# Design review: a nanobody against a PASTA domain

The target is a PASTA domain-containing protein from Actinomycetes, and the sequence may be one domain of it. PASTA domains are best known from bacterial cell-wall enzymes and kinases. The binder is a nanobody of 122 residues.

Target sequence: MTSQAGGSTQLHSNDPATKVGAFYLDALAEQGWTTTSKYQGQHSTNVVAKRGREGVTVQVSPSGSGSSISVTTYPVP

Starting binder sequence: QVQLQESGGGLVQAGGSLRLSCAVSGSISSDDILGWYRQAPGKQREFVASILGDGIAGYRDSVKGRFTISRDNAKNTVYLQMNSLKPEDTAVYYCNAIVFDRGSGNVFGQYWGQGTQVTVSS

Predicted structure:
């Protein structure tokens, strides 16, 4: 079974960006992603991670009364 | 801090070719990943191709052999040569940069261009 799909998904949460950012860090680790870079500020979380030859970037920022989440996947060497 | 601007989209008949350009401004290193994604109406944005500063490239399987990503470091520009175009290639094509952490705080992450429309008629 082979998947070659990468892409980007935009999501929204009613929770604050800090809570959502922490959730994604844990969820990525639970799914076998190794975080290679992260930034966790009061208003945003940026995470870059890899899993084998797959890369992911997650960005969480405030949006209205909640948070906007961008999840982008791509191949890596 | 990084800005991306696409050009070169248009209408082309199936079997034809287009070359997309993405002008990159701002600080980009050889470890950063530049690439192309595309989005058709009602669909999720999907990966098309990527390239690092040293020329290592990756492709979505459905475009491999038809599309070629390249980079001109002197012009700070990324290209997508699209040959043997098919109607299913119709989409808005977006340039993307994945900028890795160099200890500069909030500069790393991803950046998107505005998109350029590619329409392939049968």
């Amino acid at each position: 079974m082979t998947s070659q799909a990468g892409g980007s998904t935009q999501l929204h949460s009613n929770d604050p960006a800090t809570k959502v950012g922490a959730f994604y860090l844990d969820a990525l680790a639970e799914q076998g992603w190794t975080t290679t870079s992260k930034y966790q500020g009061q208003h945003s979380t940026n995470v870059v991670a890899k899993r084998g030859r797959e890369g992911v970037t997650v960005q969480v920022s405030p949006s209205g009364s909640g948070s906007s989440i961008s999840v982008t996947t791509y191949p890596v060497p | 801090q990084v800005q991306l601007q696409e050009s070169g989209g248009g209408l082309v008949q199936a079997g034809g070719s287009l070359r997309l350009s993405c002008a990159v401004s701002g600080s980009i290193s050889s470890d950063d990943i530049l690439g192309w994604y595309r989005q058709a109406p009602g669909k999720q944005r999907e990966f098309v191709a990527s390239i690092l500063g040293d020329g290592i490239a990756g492709y979505r399987d459905s475009v491999k052999g038809r599309f070629t990503i390249s980079r001109d470091n002197a012009k700070n520009t990324v290209y997508l040569q699209m040959n043997s175009l098919k109607p299913e290639d119709t989409a808005v094509y977006y340039c993307n940069a994945i900028v890795f952490d160099r200890g500069s705080g909030n500069v790393f992450g991803q950046y998107w261009g505005q998109g350029t429309q590619v329409t392939v008629s049968s």

All structures and outcomes here are computed, not measured, so real binding could turn out differently.

## The site and the starting interface

The site is mostly strand surface, with the nonpolar Y74, P75 and P77 near polar serines and threonines. In the starting model, binder I33 (CDR1) and I98 (CDR3) pack against target Y74, while L52 and I56 (CDR2) rest on P77. Framework residues R45 and F47 pair backbone to backbone with target S8 and G6. Further along CDR3, F100 packs on V48, F108 on Y39 and N46, and Q110 on Q59, with hydrogen bonds to S70 and T72.

Each mutant below is compared with the parent sequence, meaning the best design so far.

## I33->K with F108->D

This mutant pairs I33->K in CDR1 with F108->D in CDR3, and is predicted to be strongly deleterious. The parent sequence stays. I33 packs on target Y74; F108 packs on Y39 and N46, and its backbone hydrogen-bonds to N46. The model finds no reliable placement for either new residue. Charged side chains probably suit these packed positions poorly, though the pair cannot be separated.

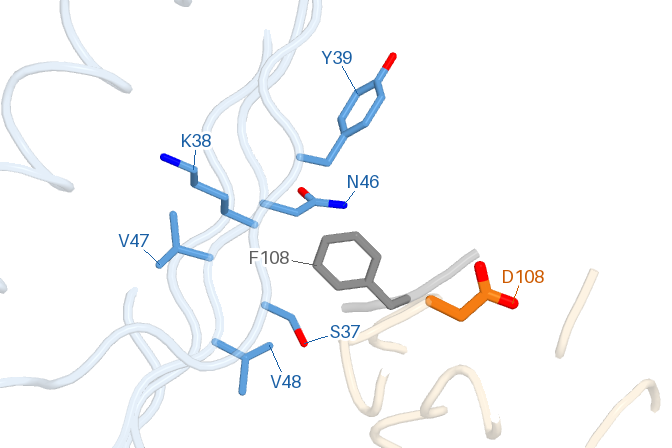
F108->D laid onto the parent pose, near target K38, Y39 and N46; old side chain gray, new one orange, target residues blue. The close-ups each come from a single predicted structure, whose polar contacts are dashed; the discussion ignores those that don't recur across predictions.

## I33->V

Here I33->V is the only mutation, a small trim in CDR1. It is predicted to weaken binding greatly, and the parent sequence is kept. Isoleucine packs on target Y74, whereas the contacts of valine cannot be modelled with confidence. Valine is also nonpolar, so the likeliest issue is size: it offers less surface to the tyrosine.

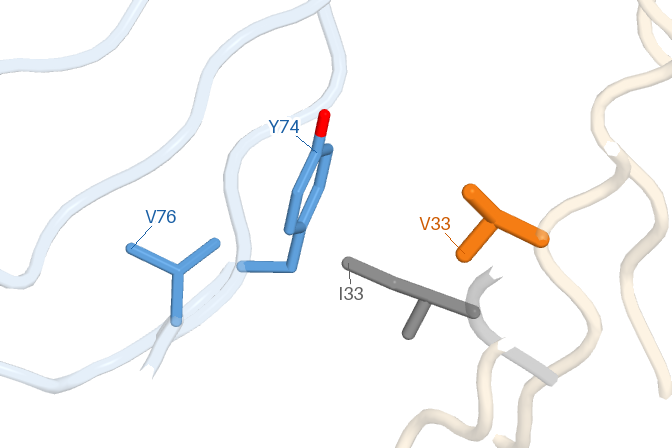
I33->V beside target Y74 and V76.

## S50->I with F108->L

S50->I in CDR2 joins F108->L in CDR3. The mutant is a far poorer predicted binder, so neither mutation is carried forward. S50 sits only at the edge of target P75, while F108 packs on Y39 and N46. The new contacts are uncertain. Leucine is nonpolar but lacks an aromatic ring, which may matter here; the role of S50->I remains open.

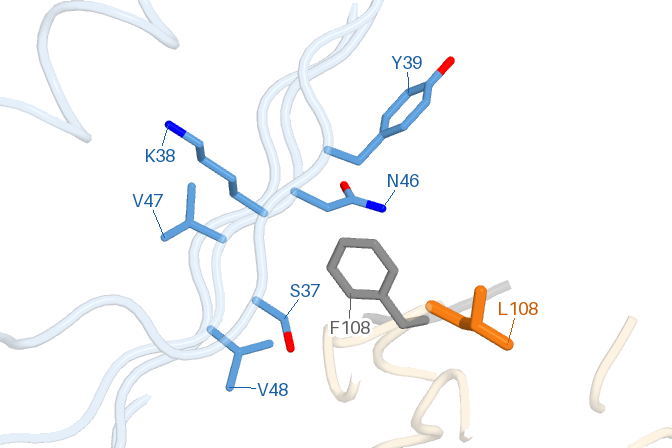
F108->L laid onto the parent pose, near target Y39, N46 and V48.

## I98->E with D101->S

Both mutations fall in CDR3: I98->E and D101->S. Together they are predicted to be harmful, and the parent sequence stands. I98 packs on target Y74, and D101 makes only slight contact with S37. Neither replacement has a dependable modelled position. Putting a negative charge where a nonpolar side chain meets Y74 is a plausible cause, but D101->S could contribute.

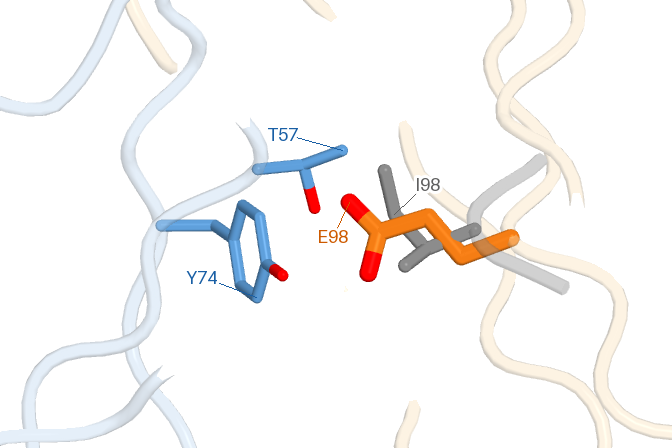
I98->E laid onto the parent pose, near target T57 and Y74.

## F108->V

F108->V is tested alone in CDR3. It is predicted to bind worse, and the parent sequence is unchanged. The phenylalanine packs on target Y39 and N46; where valine would settle is unclear. Since valine keeps the nonpolar character, the loss of size and of the aromatic ring is the likely problem.

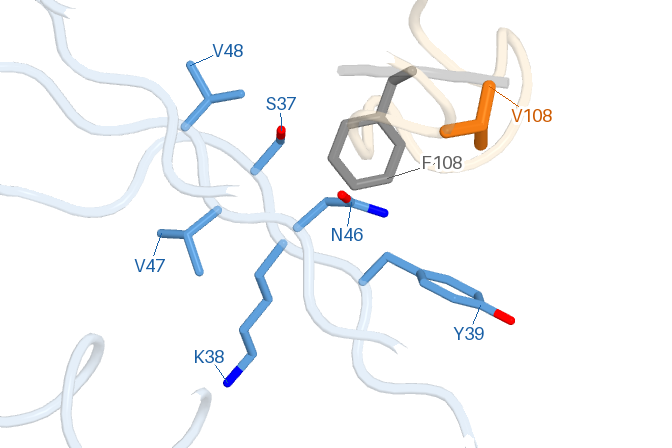
F108->V near target Y39, N46 and V48.

## S50->G with F108->Q

This mutant combines S50->G in CDR2 with F108->Q in CDR3. It is predicted to be severely harmful and is set aside. S50 has little contact with target P75 to lose, whereas F108 has its packing on Y39 and N46. No trustworthy pose emerges for the replacements. Glutamine is polar and not aromatic, probably a poor substitute at 108, although S50->G is not tested separately.

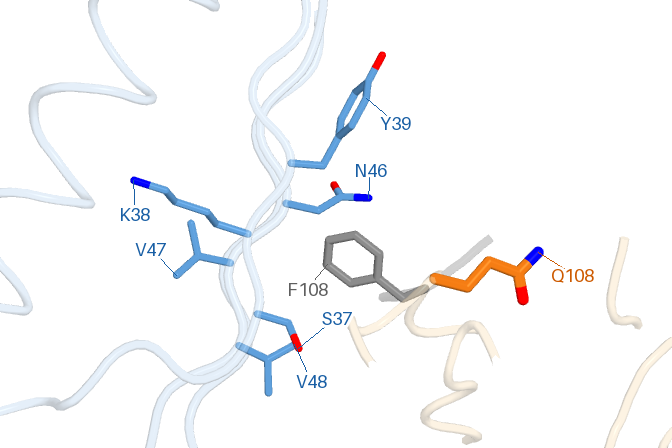
F108->Q laid onto the parent pose, near target Y39, N46 and V48.

## D101->T with Q110->M

In CDR3, D101->T accompanies Q110->M. The pair is predicted to be deleterious, so the parent sequence remains. Q110 packs on target Q59 and hydrogen-bonds to S70 and T72; D101 is marginal, near S37. The mutant's own contacts are not resolved with confidence. A methionine side chain cannot replace glutamine's hydrogen bonds, a likely cost among these polar residues.

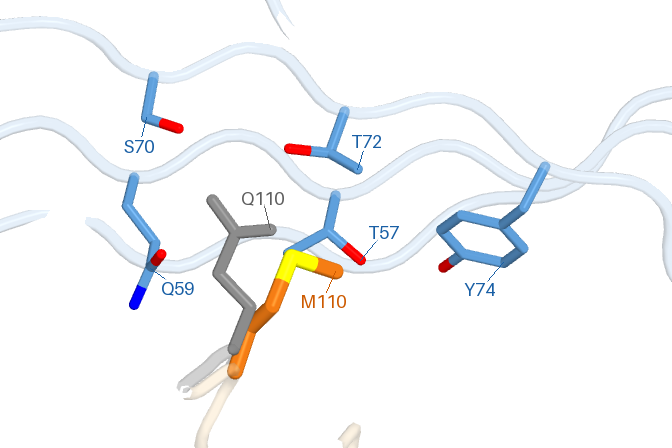
Q110->M laid onto the parent pose, near target Q59, S70 and T72.

## F100->K with G109->E

F100->K and G109->E both change CDR3. Together they are predicted to be neutral, and they are not carried forward. K100 loses the packing of F100 on target V48, and E109 makes only slight contact with N46 and Q59. Elsewhere, I56 leaves P77, while the backbone of N106 gains a hydrogen bond to S37. That gain may offset the losses, but the contacts do not settle it.

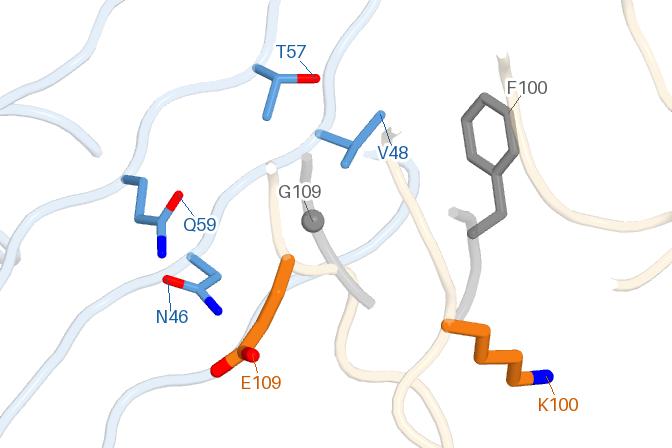
F100->K and G109->E near target N46, V48 and Q59.

## I33->M with I98->T

I33->M in CDR1 is combined with I98->T in CDR3. This mutant is predicted to bind far worse, leaving the parent sequence in place. Both isoleucines pack on target Y74, and neither replacement has a confident pose. Changing both at once probably disturbs the nonpolar cover over that tyrosine; which change costs more is unknown.

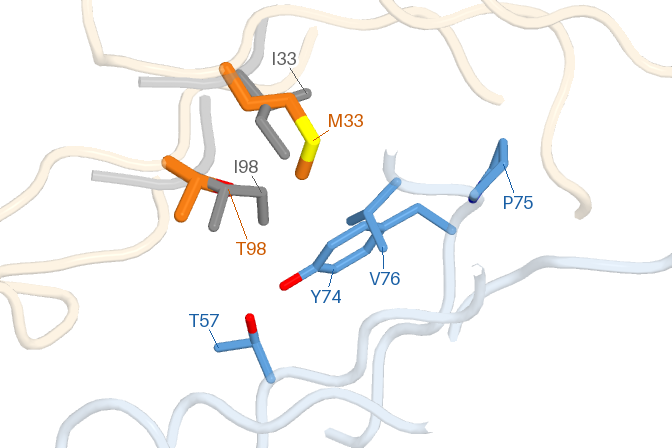
I33->M and I98->T laid onto the parent pose, near target Y74 and V76.

## L52->F with Q110->N

L52->F in CDR2 comes with Q110->N in CDR3. The mutant is predicted to bind better and becomes the new parent sequence. F52 keeps the packing on target P77 and adds V76, perhaps because its ring is larger. N110 keeps the hydrogen bond to T72 but loses the one to S70 and the packing on Q59. Y37 also gains a hydrogen bond to the backbone of T73, and F108 now packs on T57. The benefit cannot be assigned to either mutation.

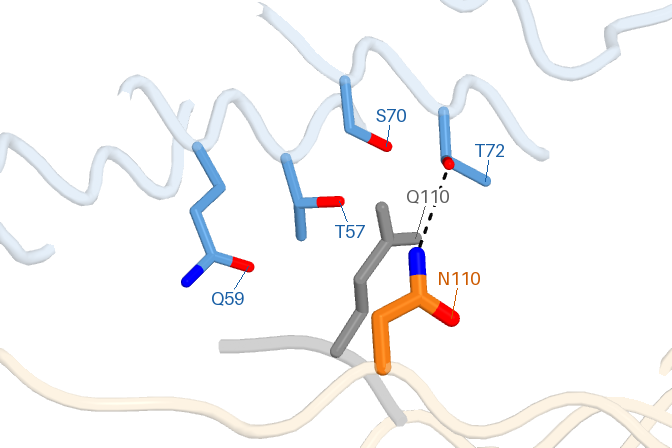
Q110->N near target Q59, S70 and T72.

## F52->L with G58->A

Both mutations are in CDR2: F52->L restores the starting leucine, and G58->A adds a methyl group. Together they are predicted to be beneficial, and both are carried forward. L52 gives up target V76 but still packs on P77. A58 packs on P75, where glycine has no steady contact. That small nonpolar addition may help, though its effect is not isolated from the change at 52.

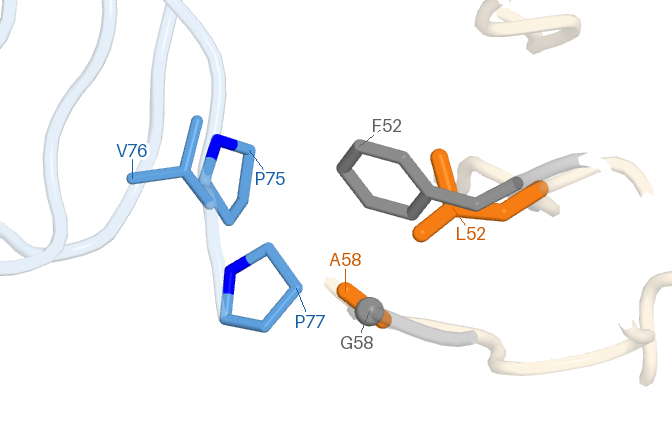
F52->L and G58->A near target P75, V76 and P77.

## N110->T

N110->T is a single mutation in CDR3. It is predicted to strengthen binding, and T110 enters the parent sequence. N110 hydrogen-bonds to target T72. T110 packs on T72 instead, hydrogen-bonds to T57 through its side chain and to Q59 through its backbone. Nearby, F108 now packs on S37 and K38 but leaves T57, D101 packs on S37, and V107 withdraws from S37 and K38. Threonine's mix of hydroxyl and methyl probably suits this polar patch.

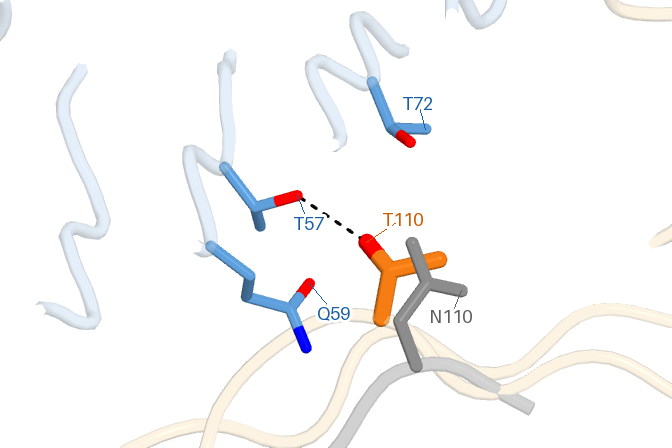
N110->T near target T57, Q59 and T72.

## L52->I with T110->F

L52->I in CDR2 is paired with T110->F in CDR3. The result is a much poorer predicted binder, and the parent sequence stays. L52 packs on target P77, while T110 bonds with T57 and Q59 and packs on T72. Neither new residue is placed reliably. Phenylalanine has no hydroxyl and is much bulkier, a likely mismatch at 110, but L52->I may also matter.

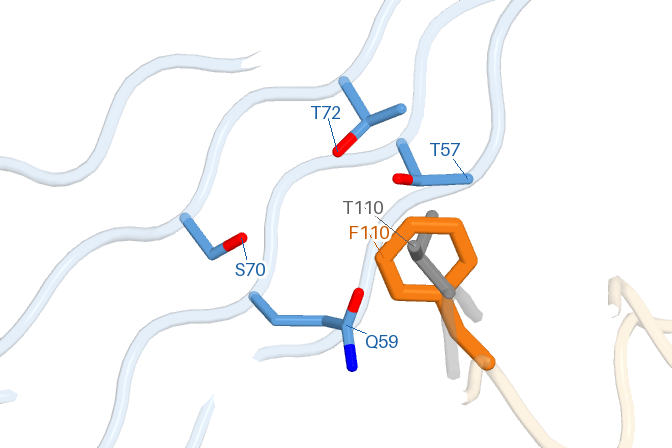
T110->F laid onto the parent pose, near target T57, Q59 and T72.

## F108->W with T110->A

Both F108->W and T110->A lie in CDR3. The mutant is predicted to be harmful and is not adopted. W108 keeps most of the packing of F108, including target K38 and V47, and the backbone hydrogen bond to N46, but leaves Y39. A110 loses the hydrogen bonds to T57 and Q59 and the firm packing on T72. I98 gains packing on T57. Losing the threonine hydroxyl is a plausible cause, with the part played by tryptophan unresolved.

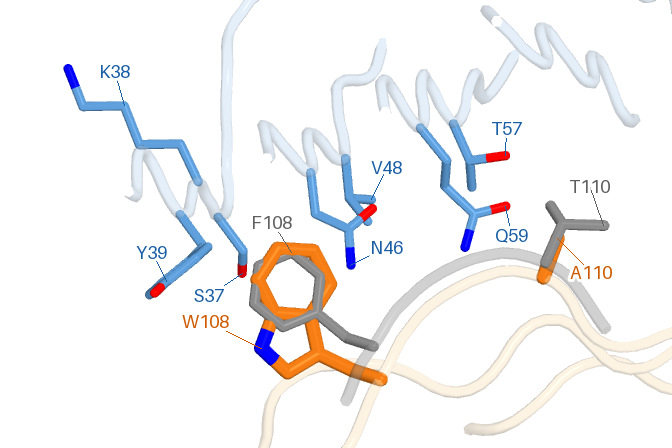
F108->W and T110->A near target Y39, N46, T57 and Q59.

## V107->Q with T110->L

In CDR3, V107->Q joins T110->L. Binding is predicted to weaken greatly, so the parent sequence is retained. L110 packs on target T57 and T72 and keeps the backbone hydrogen bond to Q59, but cannot make the side-chain bond to T57. Q107 loses only a slight contact with N46. Elsewhere, I33 leaves Y74, F108 leaves V48, and Y37 loses its bond to T73. F47 gains Y74, A58 gains P77, and the backbone of D101 bonds to S37. The missing hydroxyl at 110 may contribute.

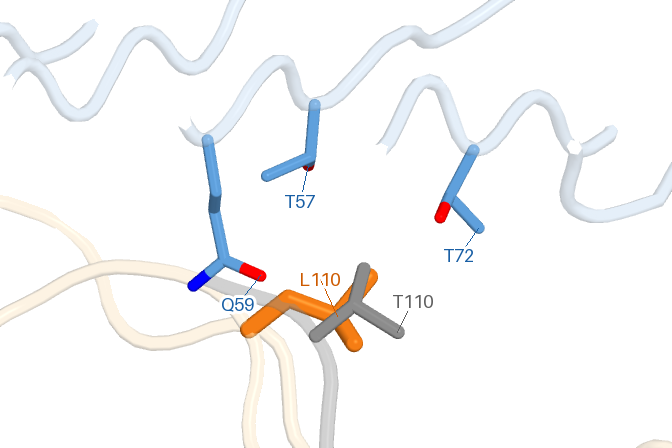
T110->L near target T57, Q59 and T72.

## I33->L with T110->S

I33->L in CDR1 is combined with T110->S in CDR3. The pair is predicted to be highly deleterious, and the parent sequence is kept. L33 still packs on target Y74 and adds P77. S110 keeps the backbone hydrogen bond to Q59 but loses the bond to T57 and the packing on T72. The whole pose shifts, and Y37 loses its bond to T73. Serine lacks threonine's methyl group, which may explain the lost packing, but not necessarily the whole outcome.

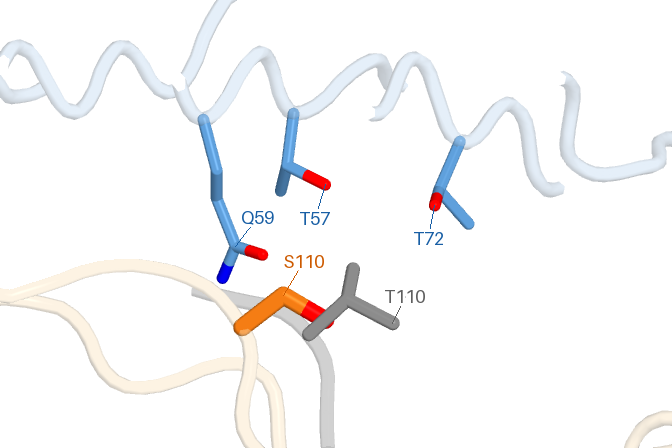
T110->S near target T57, Q59 and T72.

## The final sequence

The overall best is the parent sequence that emerges from N110->T. It differs from the start by G58->A and Q110->T, and is a far better predicted binder.

Final binder sequence: QVQLQESGGGLVQAGGSLRLSCAVSGSISSDDILGWYRQAPGKQREFVASILGDGIAAYRDSVKGRFTISRDNAKNTVYLQMNSLKPEDTAVYYCNAIVFDRGSGNVFGTYWGQGTQVTVSS

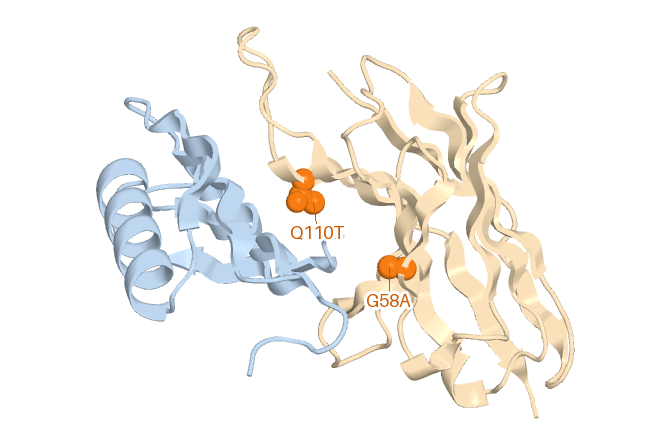
The whole final complex, target pale blue and binder pale orange, with the side chains that differ from the start, A58 and T110, as orange spheres.

## What this target wants from a binder

The predictions favor nonpolar side chains over target Y74, P75 and P77. At 33, isoleucine is the safest choice: valine alone is predicted to be harmful, and lysine, methionine and leucine fare badly in combinations. Keep I98 as well, since glutamate and threonine appear only in weakened pairs. At 52, leucine and phenylalanine both occur in improved designs, while alanine at 58 adds a small contact with P75.

At 108, phenylalanine is favored for its broad packing across target S37 to Y39 and N46 to V48. Valine alone is predicted to weaken binding; aspartate, leucine, glutamine and tryptophan also do worse, though always with a partner mutation.

At 110, the predictions favor a small side chain that can both hydrogen-bond and pack near target T57, Q59 and T72. Threonine improves on asparagine in a direct comparison. Methionine, phenylalanine, alanine, leucine and serine all appear in poorer pairs, so their individual costs are uncertain.

The framework contacts are worth preserving, although none is tested by mutation: Y37 with G7, T72 and T73, R45 with S8, F47 with G6 and P75, and W112 with S8. Position 100 may be more forgiving, as lysine there is neutral alongside G109->E. Above all, avoid charge at 33, 98 and 108, and avoid giving up threonine at 110.